The target is a minor capsid protein from Bacillota, possibly a single domain of it.

Target sequence: MNIAKDISTLLQSITNNICIDEMQDDGTDNCITVYHSGGNKPQYFFGGTKQIENPSIQVRVRHQNRKDALNWCYKVKNILDGKSNFTINNNNYILVTLSSDILNLGRDNQGRVHYSLNFNIQVTRNN

Starting minibinder sequence: SLEDDAKLLEHAIELIALAIEGRREALGAGDDSRESRDHFVHLLQMAAEMLRVIARRAEERRRQQ

Backbone model:
């Protein structure tokens, strides 16, 4: 199960420049990176035969232009916050919710703007 | 959609039922540990998150009418 990769596929409409779990300093300037950011351990119910996992992800937007960076952040928010009942790679996503709103992280040494958004996820696995 | 909301509501109801059954069983077995209480609260927090989304969507639909 790769939650960050699954969620990243939903963001391809924003940009083709998407990374998972690692942002390359010398990579494409204008990119989105999705990180696994922890979450709560799996929960069992119905006699332990069904699990709900409660992972978290962080979406990081890096962009040369602040206005475009913020526009990308709102697109991420609109796509992900409240998205429910969908399946990717045999993972059944019950709900994705914004847990920390858009955070300005300032500019890096190359003058690129960084923003972050954090999401909680409720997901079950087929098989 | 209303179908999507119904699915979320079903999940929330299942979580609440599980939390109640689990808490009742734990207390009946003498388990009032922090771990047992945290598990109960966590299940309810997950259900509450689902219900908040349903409520938000219902409010959005009402404003559009």
């Amino acid at each position: 199960m790769n939650i960050a990769k699954d969620i990243s596929t939903l963001l391809q409409s924003i940009t083709n420049n998407i990374c998972i779990d690692e942002m390359q300093d010398d990579g494409t300037d204008n990119c989105i990176t999705v990180y696994h950011s922890g979450g709560n351990k799996p929960q069992y119910f119905f006699g332990g035969t069904k699990q709900i996992e409660n992972p978290s992800i962080q979406v990081r937007v890096r962009h040369q232009n602040r206005k475009d960076a913020l526009n990308w952040c709102y697109k991420v928010k609109n796509i992900l916050d409240g998205k429910s009942n969908f399946t990717i790679n045999n993972n059944n996503y019950i709900l994705v919710t914004l847990s920390s709103d858009i955070l300005n992280l300032g500019r890096d040494n190359q003058g690129r703007v960084h923003y972050s958004l954090n999401f909680n996820i409720q997901v079950t696995r087929n098989n | 959609s209303l179908e999507d909301d119904a699915k979320l509501l079903e999940h929330a109801i299942e979580l609440i039922a599980l939390a109640i059954e689990g808490r009742r069983e734990a207390l009946g077995a003498g388990d009032d540990s922090r771990e047992s209480r945290d598990h109960f609260v966590h299940l309810l927090q997950m259900a509450a998150e689902m219900l908040r989304v349903i409520a938000r969507r219902a409010e959005e639909r009402r404003r559009q009418q």

Every structure and binding effect described here is a model's prediction, presumably a reasonable guess, and none has been measured.

With the starting design as the current lead, what does the substitution L8Y do in the binder's first helix?

Prediction: It is computed to be strongly unfavorable. Leu8 rests against the target's Ser84 and Ile94, and with tyrosine there the model cannot place the binder reliably. A rigid aromatic ring is probably too bulky for a spot that suits leucine.

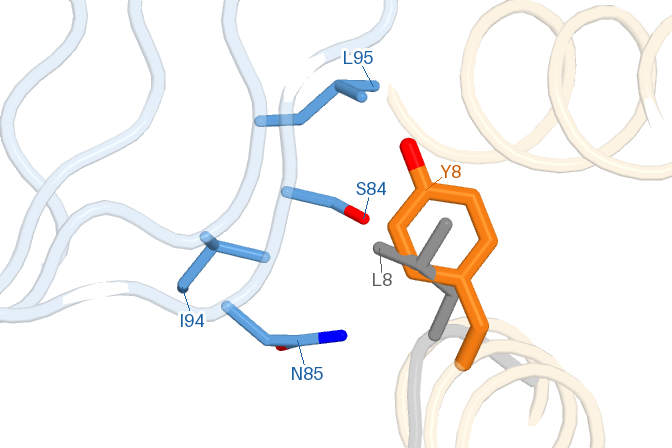
L8Y (old side chain gray, new one orange) laid onto the earlier pose, with target Ser84, Asn85, Ile94 and Leu95 in blue. Only one of the repeated predictions is pictured each time, with dashes for its possible hydrogen bonds; the text counts only contacts that most of the models share.

How does V53Q, in the second helix, compare with the current lead?

Prediction: It is computed to be neutral. Like valine, the longer glutamine touches target Leu95, and it also reaches Gly82. Elsewhere, the binder's Glu14 meets target Lys50 and its Glu49 hydrogen-bonds to target Asn120, while its Met46 loses a backbone hydrogen bond with target Gln122. These shifts may cancel, and the lead is unchanged.

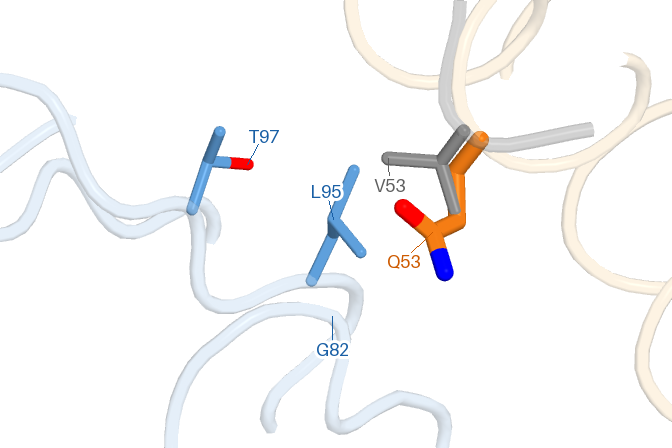
V53Q beside target Gly82, Leu95 and Thr97.

What happens with L18F+E35Y+E49F?

Prediction: This variant is expected to be a much weaker binder, and its docking is uncertain. In the lead, Leu18 lies against target Phe45, Glu35 has no lasting partner, and Glu49 hydrogen-bonds to target Thr97 and Gln122. Phenylalanine cannot make those bonds, but any of the new rings could be responsible.

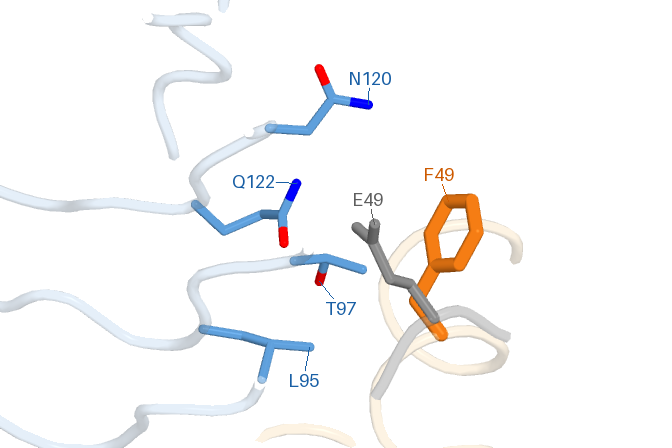
E49F with target Leu95, Thr97, Asn120 and Gln122.

What is the effect of H39S in the second helix?

Prediction: Binding is computed to be about the same, so the lead stays. His39 both leans on target Gln43 and hydrogen-bonds to it. Serine gives up the packing but keeps a hydrogen bond, which suggests that the ring is dispensable.

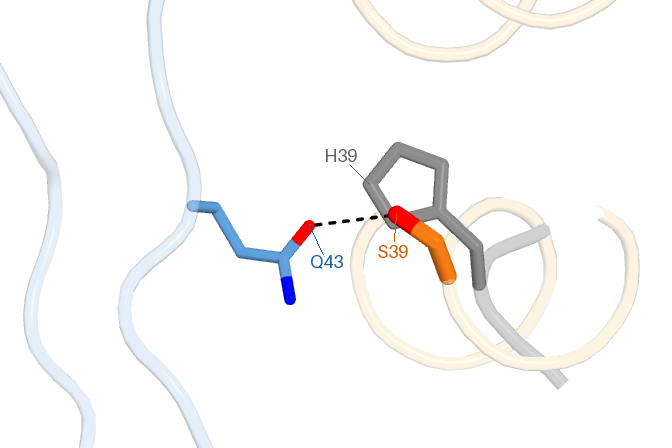
H39S next to target Gln43.

How does D4E+L8W+E49L fare?

Prediction: The combination is computed to be very unfavorable, leaving no dependable binding position. Asp4 hydrogen-bonds to target Ser84 and Asn85, and glutamate holds the same charge farther out. Leucine removes the polar group of Glu49. Tryptophan may crowd target Ser84 and Ile94, as tyrosine seemed to at position 8, though this variant cannot separate the causes.

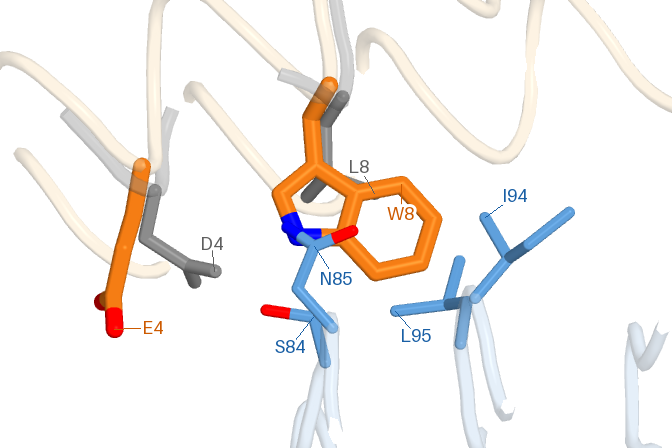
L8W and D4E laid onto the earlier pose, near target Ser84, Asn85 and Ile94.

What follows from E35Y+H42F+R57N?

Prediction: A far weaker binder is expected, with no clear arrangement on the target. Glu35 has no steady contact to lose, but His42 hydrogen-bonds to target Asn40 and Asn54, and Arg57 to target Ser84 and the Gly82 backbone. Phenylalanine lacks histidine's nitrogens and asparagine lacks arginine's reach, so either loss could matter.

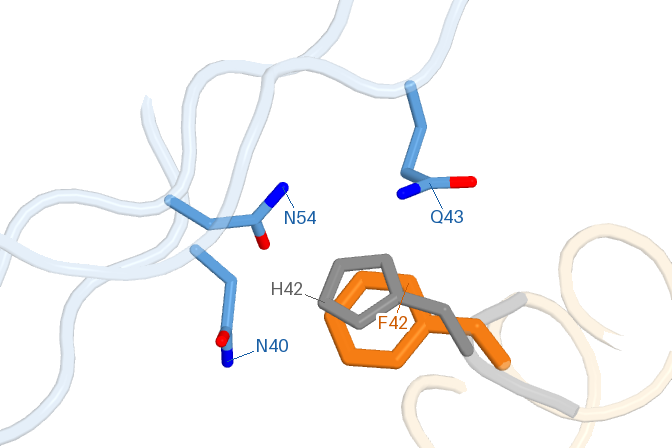
H42F among target Asn40, Gln43 and Asn54.

Where does E14V+M46Y+R56N stand against the current lead?

Prediction: It is computed to be unfavorable, and the modelled complex is unreliable. Glu14 only grazes target Lys50, whereas Met46 fits against target Ile52 and Gln122, and Arg56 forms a salt bridge with target Asp81. Replacing flexible methionine with a stiff ring may spoil the fit, and neutral asparagine cannot keep the charge pair.

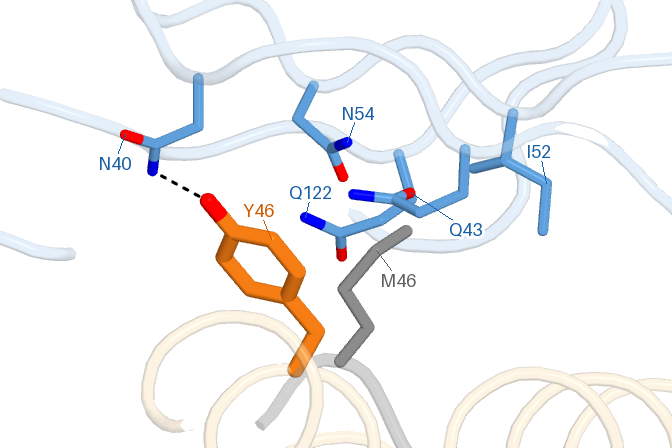
M46Y with target Ile52, Asn54 and Gln122.

What does E49K+M50A+R57E do to the second helix's grip?

Prediction: The variant is expected to be a much weaker binder, and the model settles on no trustworthy pose. Charge is reversed both at Glu49, the partner of target Thr97 and Gln122, and at Arg57. Glutamate cannot donate a hydrogen bond to the target's Gly82 backbone. Alanine also removes most of the side chain that Met50 lays on target Ile94 and Gln122. The separate costs are unknown.

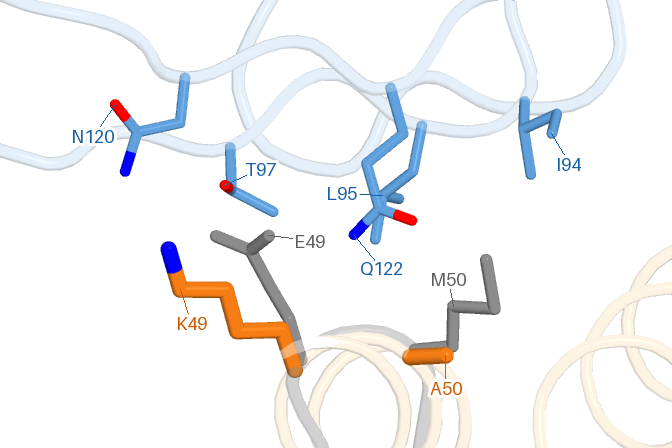
E49K and M50A laid onto the earlier pose, by target Ile94, Thr97 and Gln122.

How does the binder respond to K7Q+L43K+M46Q?

Prediction: These substitutions are computed to be highly unfavorable together, and the binder's placement becomes doubtful. In the lead, Lys7 touches target Asn85, Leu43 touches target Gln43, and Met46 covers target Ile52. Making the neighboring nonpolar positions 43 and 46 polar plausibly weakens the second helix's packing.

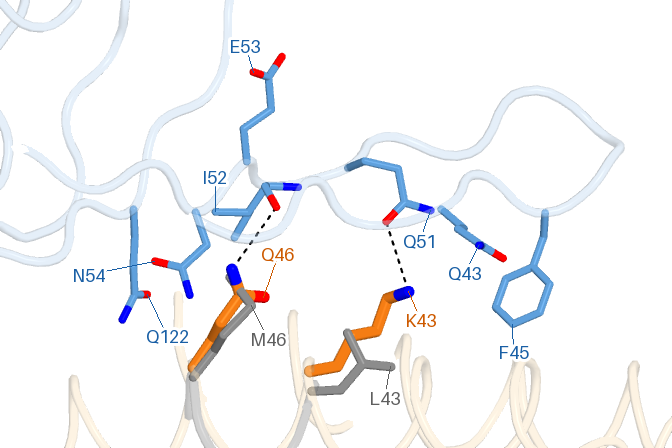
M46Q and L43K near target Gln43, Phe45, Ile52 and Gln122.

What comes of K7S+H42N+E49Y?

Prediction: This is expected to be a far weaker binder, without a well-defined complex. Serine shortens the side chain that meets target Asn85. Asparagine stays polar but may not span target Asn40 and Asn54 as His42 does, and tyrosine puts a ring where Glu49 bonds to target Thr97 and Gln122. Each variant so far that replaces Glu49 does badly, but always in company with other substitutions.

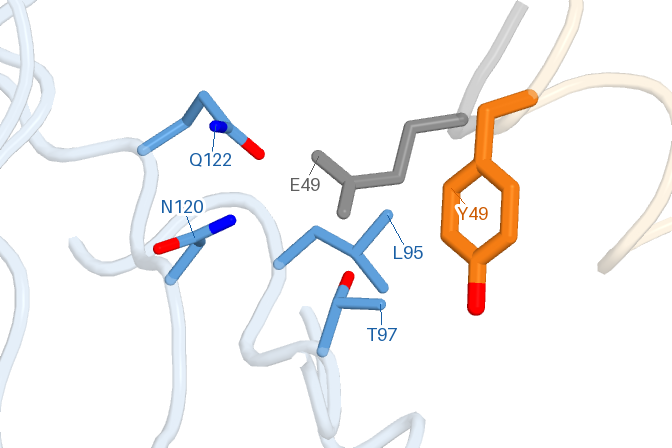
E49Y facing target Leu95, Thr97, Asn120 and Gln122.

What is the result of E25K+H39S+V53Q?

Prediction: The variant is expected to be a stronger binder and becomes the current lead. Ser39 now sits against target Phe45 instead of Gln43, and Gln53 touches target Gly82 as well as Leu95. Position 25, in the first helix, has no steady contact before or after. The binder's Met46 loses its backbone hydrogen bond with target Gln122, and its Glu49 stops packing against target Thr97.

These contacts do not readily explain the gain. H39S and V53Q are each neutral alone, so the charge reversal at position 25 or the combination may matter, but E25K is not tested by itself.

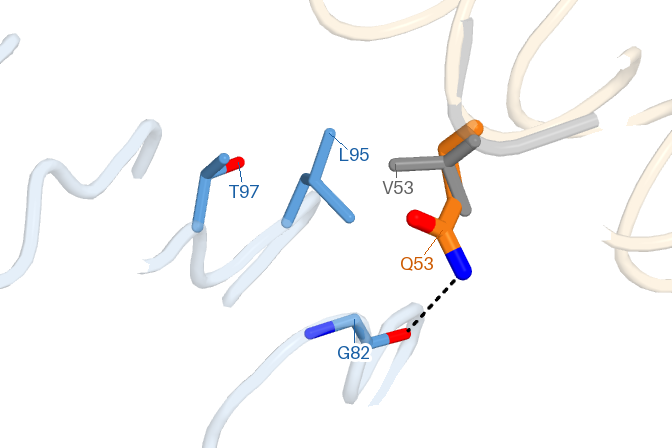
V53Q with target Gly82, Leu95 and Thr97.

Built on this lead, how does K7R+L43F+R57L perform?

Prediction: It is computed to be strongly unfavorable, with no convincing docked position. Arginine keeps the charge of Lys7 beside target Asn85. Phenylalanine adds bulk where Leu43 now meets target Gln43 and Phe46, and leucine cannot supply Arg57's hydrogen bonds to target Gly82 and Ser84. Crowding, lost bonds or both could be at work.

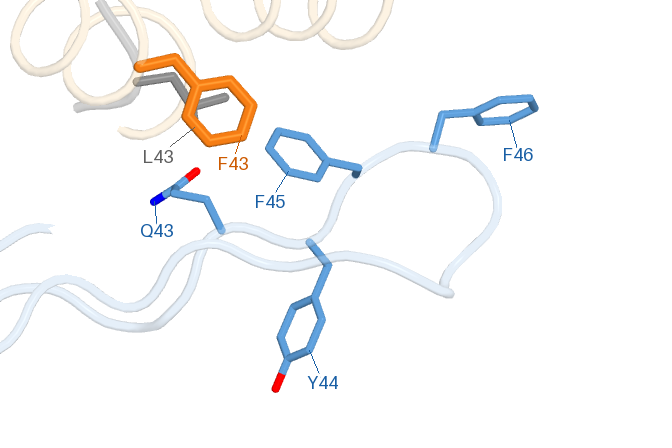
L43F beside target Gln43, Tyr44, Phe45 and Phe46.

What does E14Q+L18I+G22I do along the first helix?

Prediction: A weaker binder is expected. In the current lead Glu14 forms a salt bridge with target Lys50, which uncharged glutamine only brushes. Leu18 lies on target Phe46, whereas isoleucine meets Phe45, and position 22 has no regular partner in either form. The lost charge pair and the shifted packing are both plausible causes.

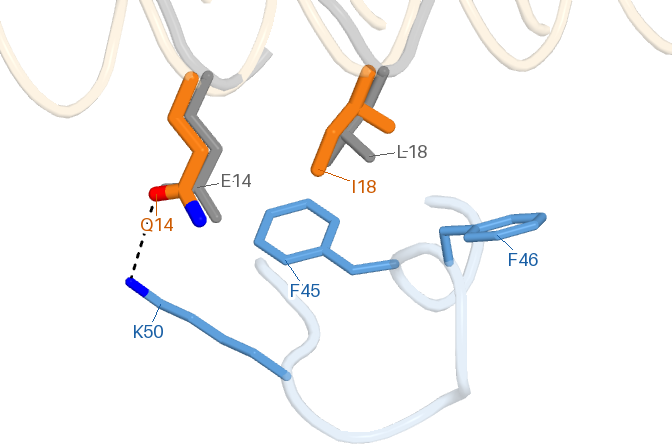
L18I and E14Q with target Phe45, Phe46 and Lys50.

How much does E35Q, in the second helix, matter?

Prediction: It is computed to make essentially no difference and is not carried forward. Neither glutamate nor glutamine holds a steady contact, so this charge seems unimportant. The binder's Lys25 gains contact with target Phe46 and its Ser39 hydrogen-bonds to target Gln43, without an evident benefit.

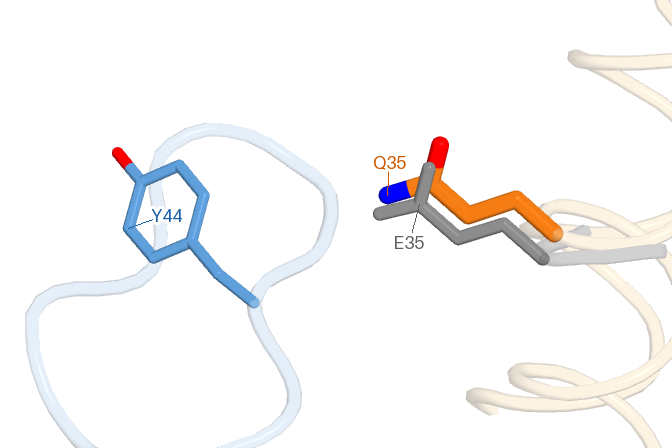
E35Q near target Tyr44.

What happens when the current lead receives S39P?

Prediction: The substitution is computed to be very unfavorable. Ser39 rests on target Phe45, and with proline the model loses track of where the binder sits. Since histidine and serine both work here, the likely problem is the backbone: proline lacks the amide hydrogen that a helix uses and tends to kink it.

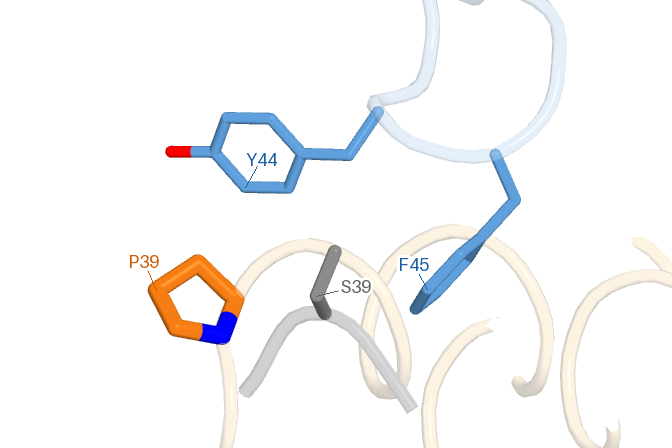
S39P laid onto the earlier pose, next to target Tyr44 and Phe45.

How does M50V, in the second helix, affect the design?

Prediction: It is computed to be favorable, and this variant takes over as the current lead. Met50 presses on target Ile94 and Gln122, while the shorter valine only skims target Leu95 and Gln122. The gains appear on the binder's first helix: His11 hydrogen-bonds to target Gln122, Glu14 packs against target Phe46, and Leu18 reaches target Tyr44. The binder's Gln53 loses touch with target Gly82.

A smaller side chain may let the helices settle more closely onto the target. Smaller need not always be better, since alanine here belongs to an earlier unfavorable combination.

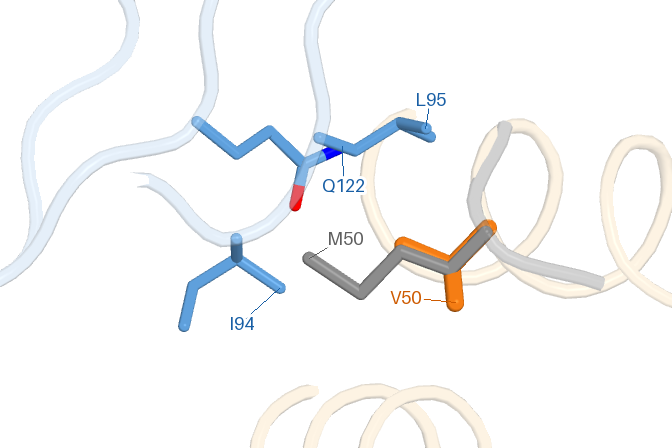
M50V with target Ile94, Leu95 and Gln122.

What does L18D do in the first helix?

Prediction: This variant is expected to be a weaker binder. Leu18 nestles against the rings of target Tyr44 and Phe46, whereas aspartate makes only glancing contact with target Phe45, Gly47 and Ile52. The binder's His42 also loses its hydrogen bond and packing with target Tyr44. A short, charged side chain is probably a poor match for this aromatic surface.

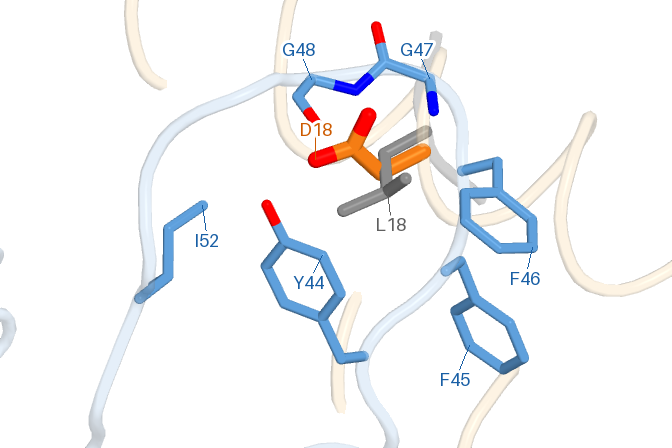
L18D among target Tyr44, Phe45, Phe46 and Ile52.

How does L15Q, a helical turn away, compare with the current lead?

Prediction: It is computed to be unfavorable. Leu15 lies against target Phe46, while glutamine turns to target Ile52 and hydrogen-bonds to Gln122. The binder's His11 swaps its bond with target Gln122 for one with Asn85, its Glu14 leaves target Phe46, and its Leu18 leaves target Tyr44. New contacts from binder Leu8 to target Asn85 and binder Lys25 to target Phe46 apparently do not compensate. Nonpolar packing seems worth more here than a new hydrogen bond.

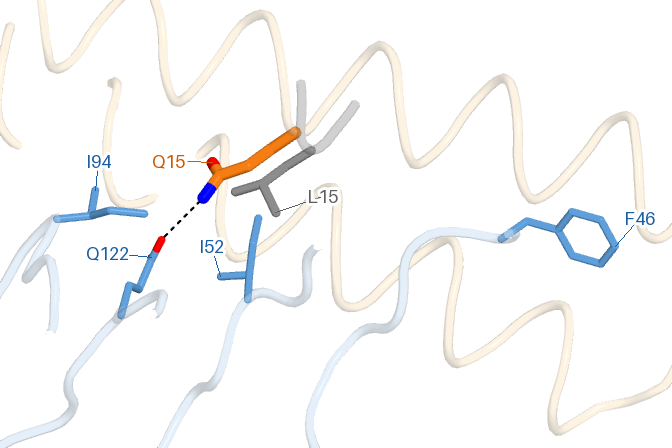
L15Q with target Phe46, Ile52, Ile94 and Gln122.

What is the effect of E3A, near the start of the first helix?

Prediction: Binding is computed to be unchanged, and the lead stays as it is. Neither glutamate nor alanine makes a lasting contact with the target, consistent with a position outside the interface.

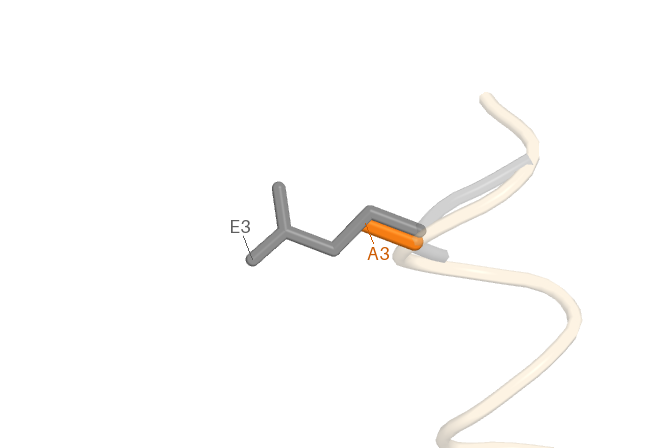
E3A, with no target residue close enough to be drawn.

The best design overall is the starting minibinder with E25K+H39S+M50V+V53Q. It is expected to be a much stronger binder than the start, and its interface is modelled with confidence.

Final sequence: SLEDDAKLLEHAIELIALAIEGRRKALGAGDDSRESRDSFVHLLQMAAEVLRQIARRAEERRRQQ

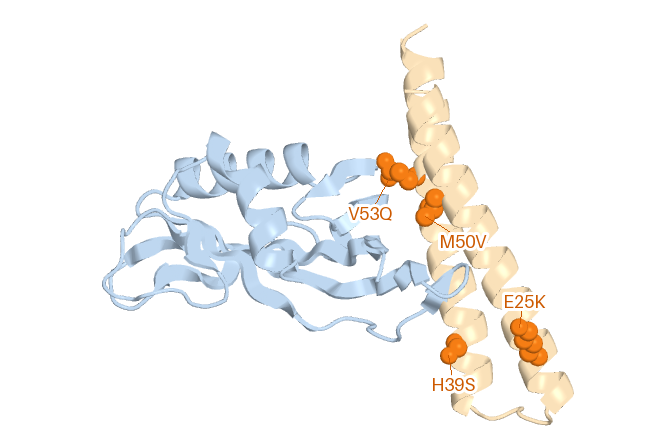
The final complex, with the target pale blue, the binder pale orange and the side chains that differ from the start as orange spheres.

For this target, the predictions favor nonpolar packing on its strands, flanked by polar contacts. The clearest evidence, from single substitutions, supports leucine at binder positions 15 and 18 against target Phe46 and Tyr44, and at position 8 against target Ser84 and Ile94. Position 50 does better with compact valine than with methionine. Binder Leu43 and Met46 add packing on target Tyr44, Asn54 and Gln122, although they are changed only in combinations.

The predictions also favor keeping the binder's polar partners: Asp4 for target Ser84 and Asn85, His11 and Glu49 for target Gln122, Glu14 for target Lys50, His42 for target Tyr44 and Asn54, and Arg57 for target Gly82 and Ser84. None is replaced alone, so their individual worth is less certain. Binder positions 3, 35, 39 and 53 tolerate the small or polar replacements tried singly, and Lys25 is favored as part of a combination with Ser39 and Gln53. The changes the predictions argue against are an aromatic ring at position 8, polar or charged side chains at 15 and 18, and proline at 39 within the second helix.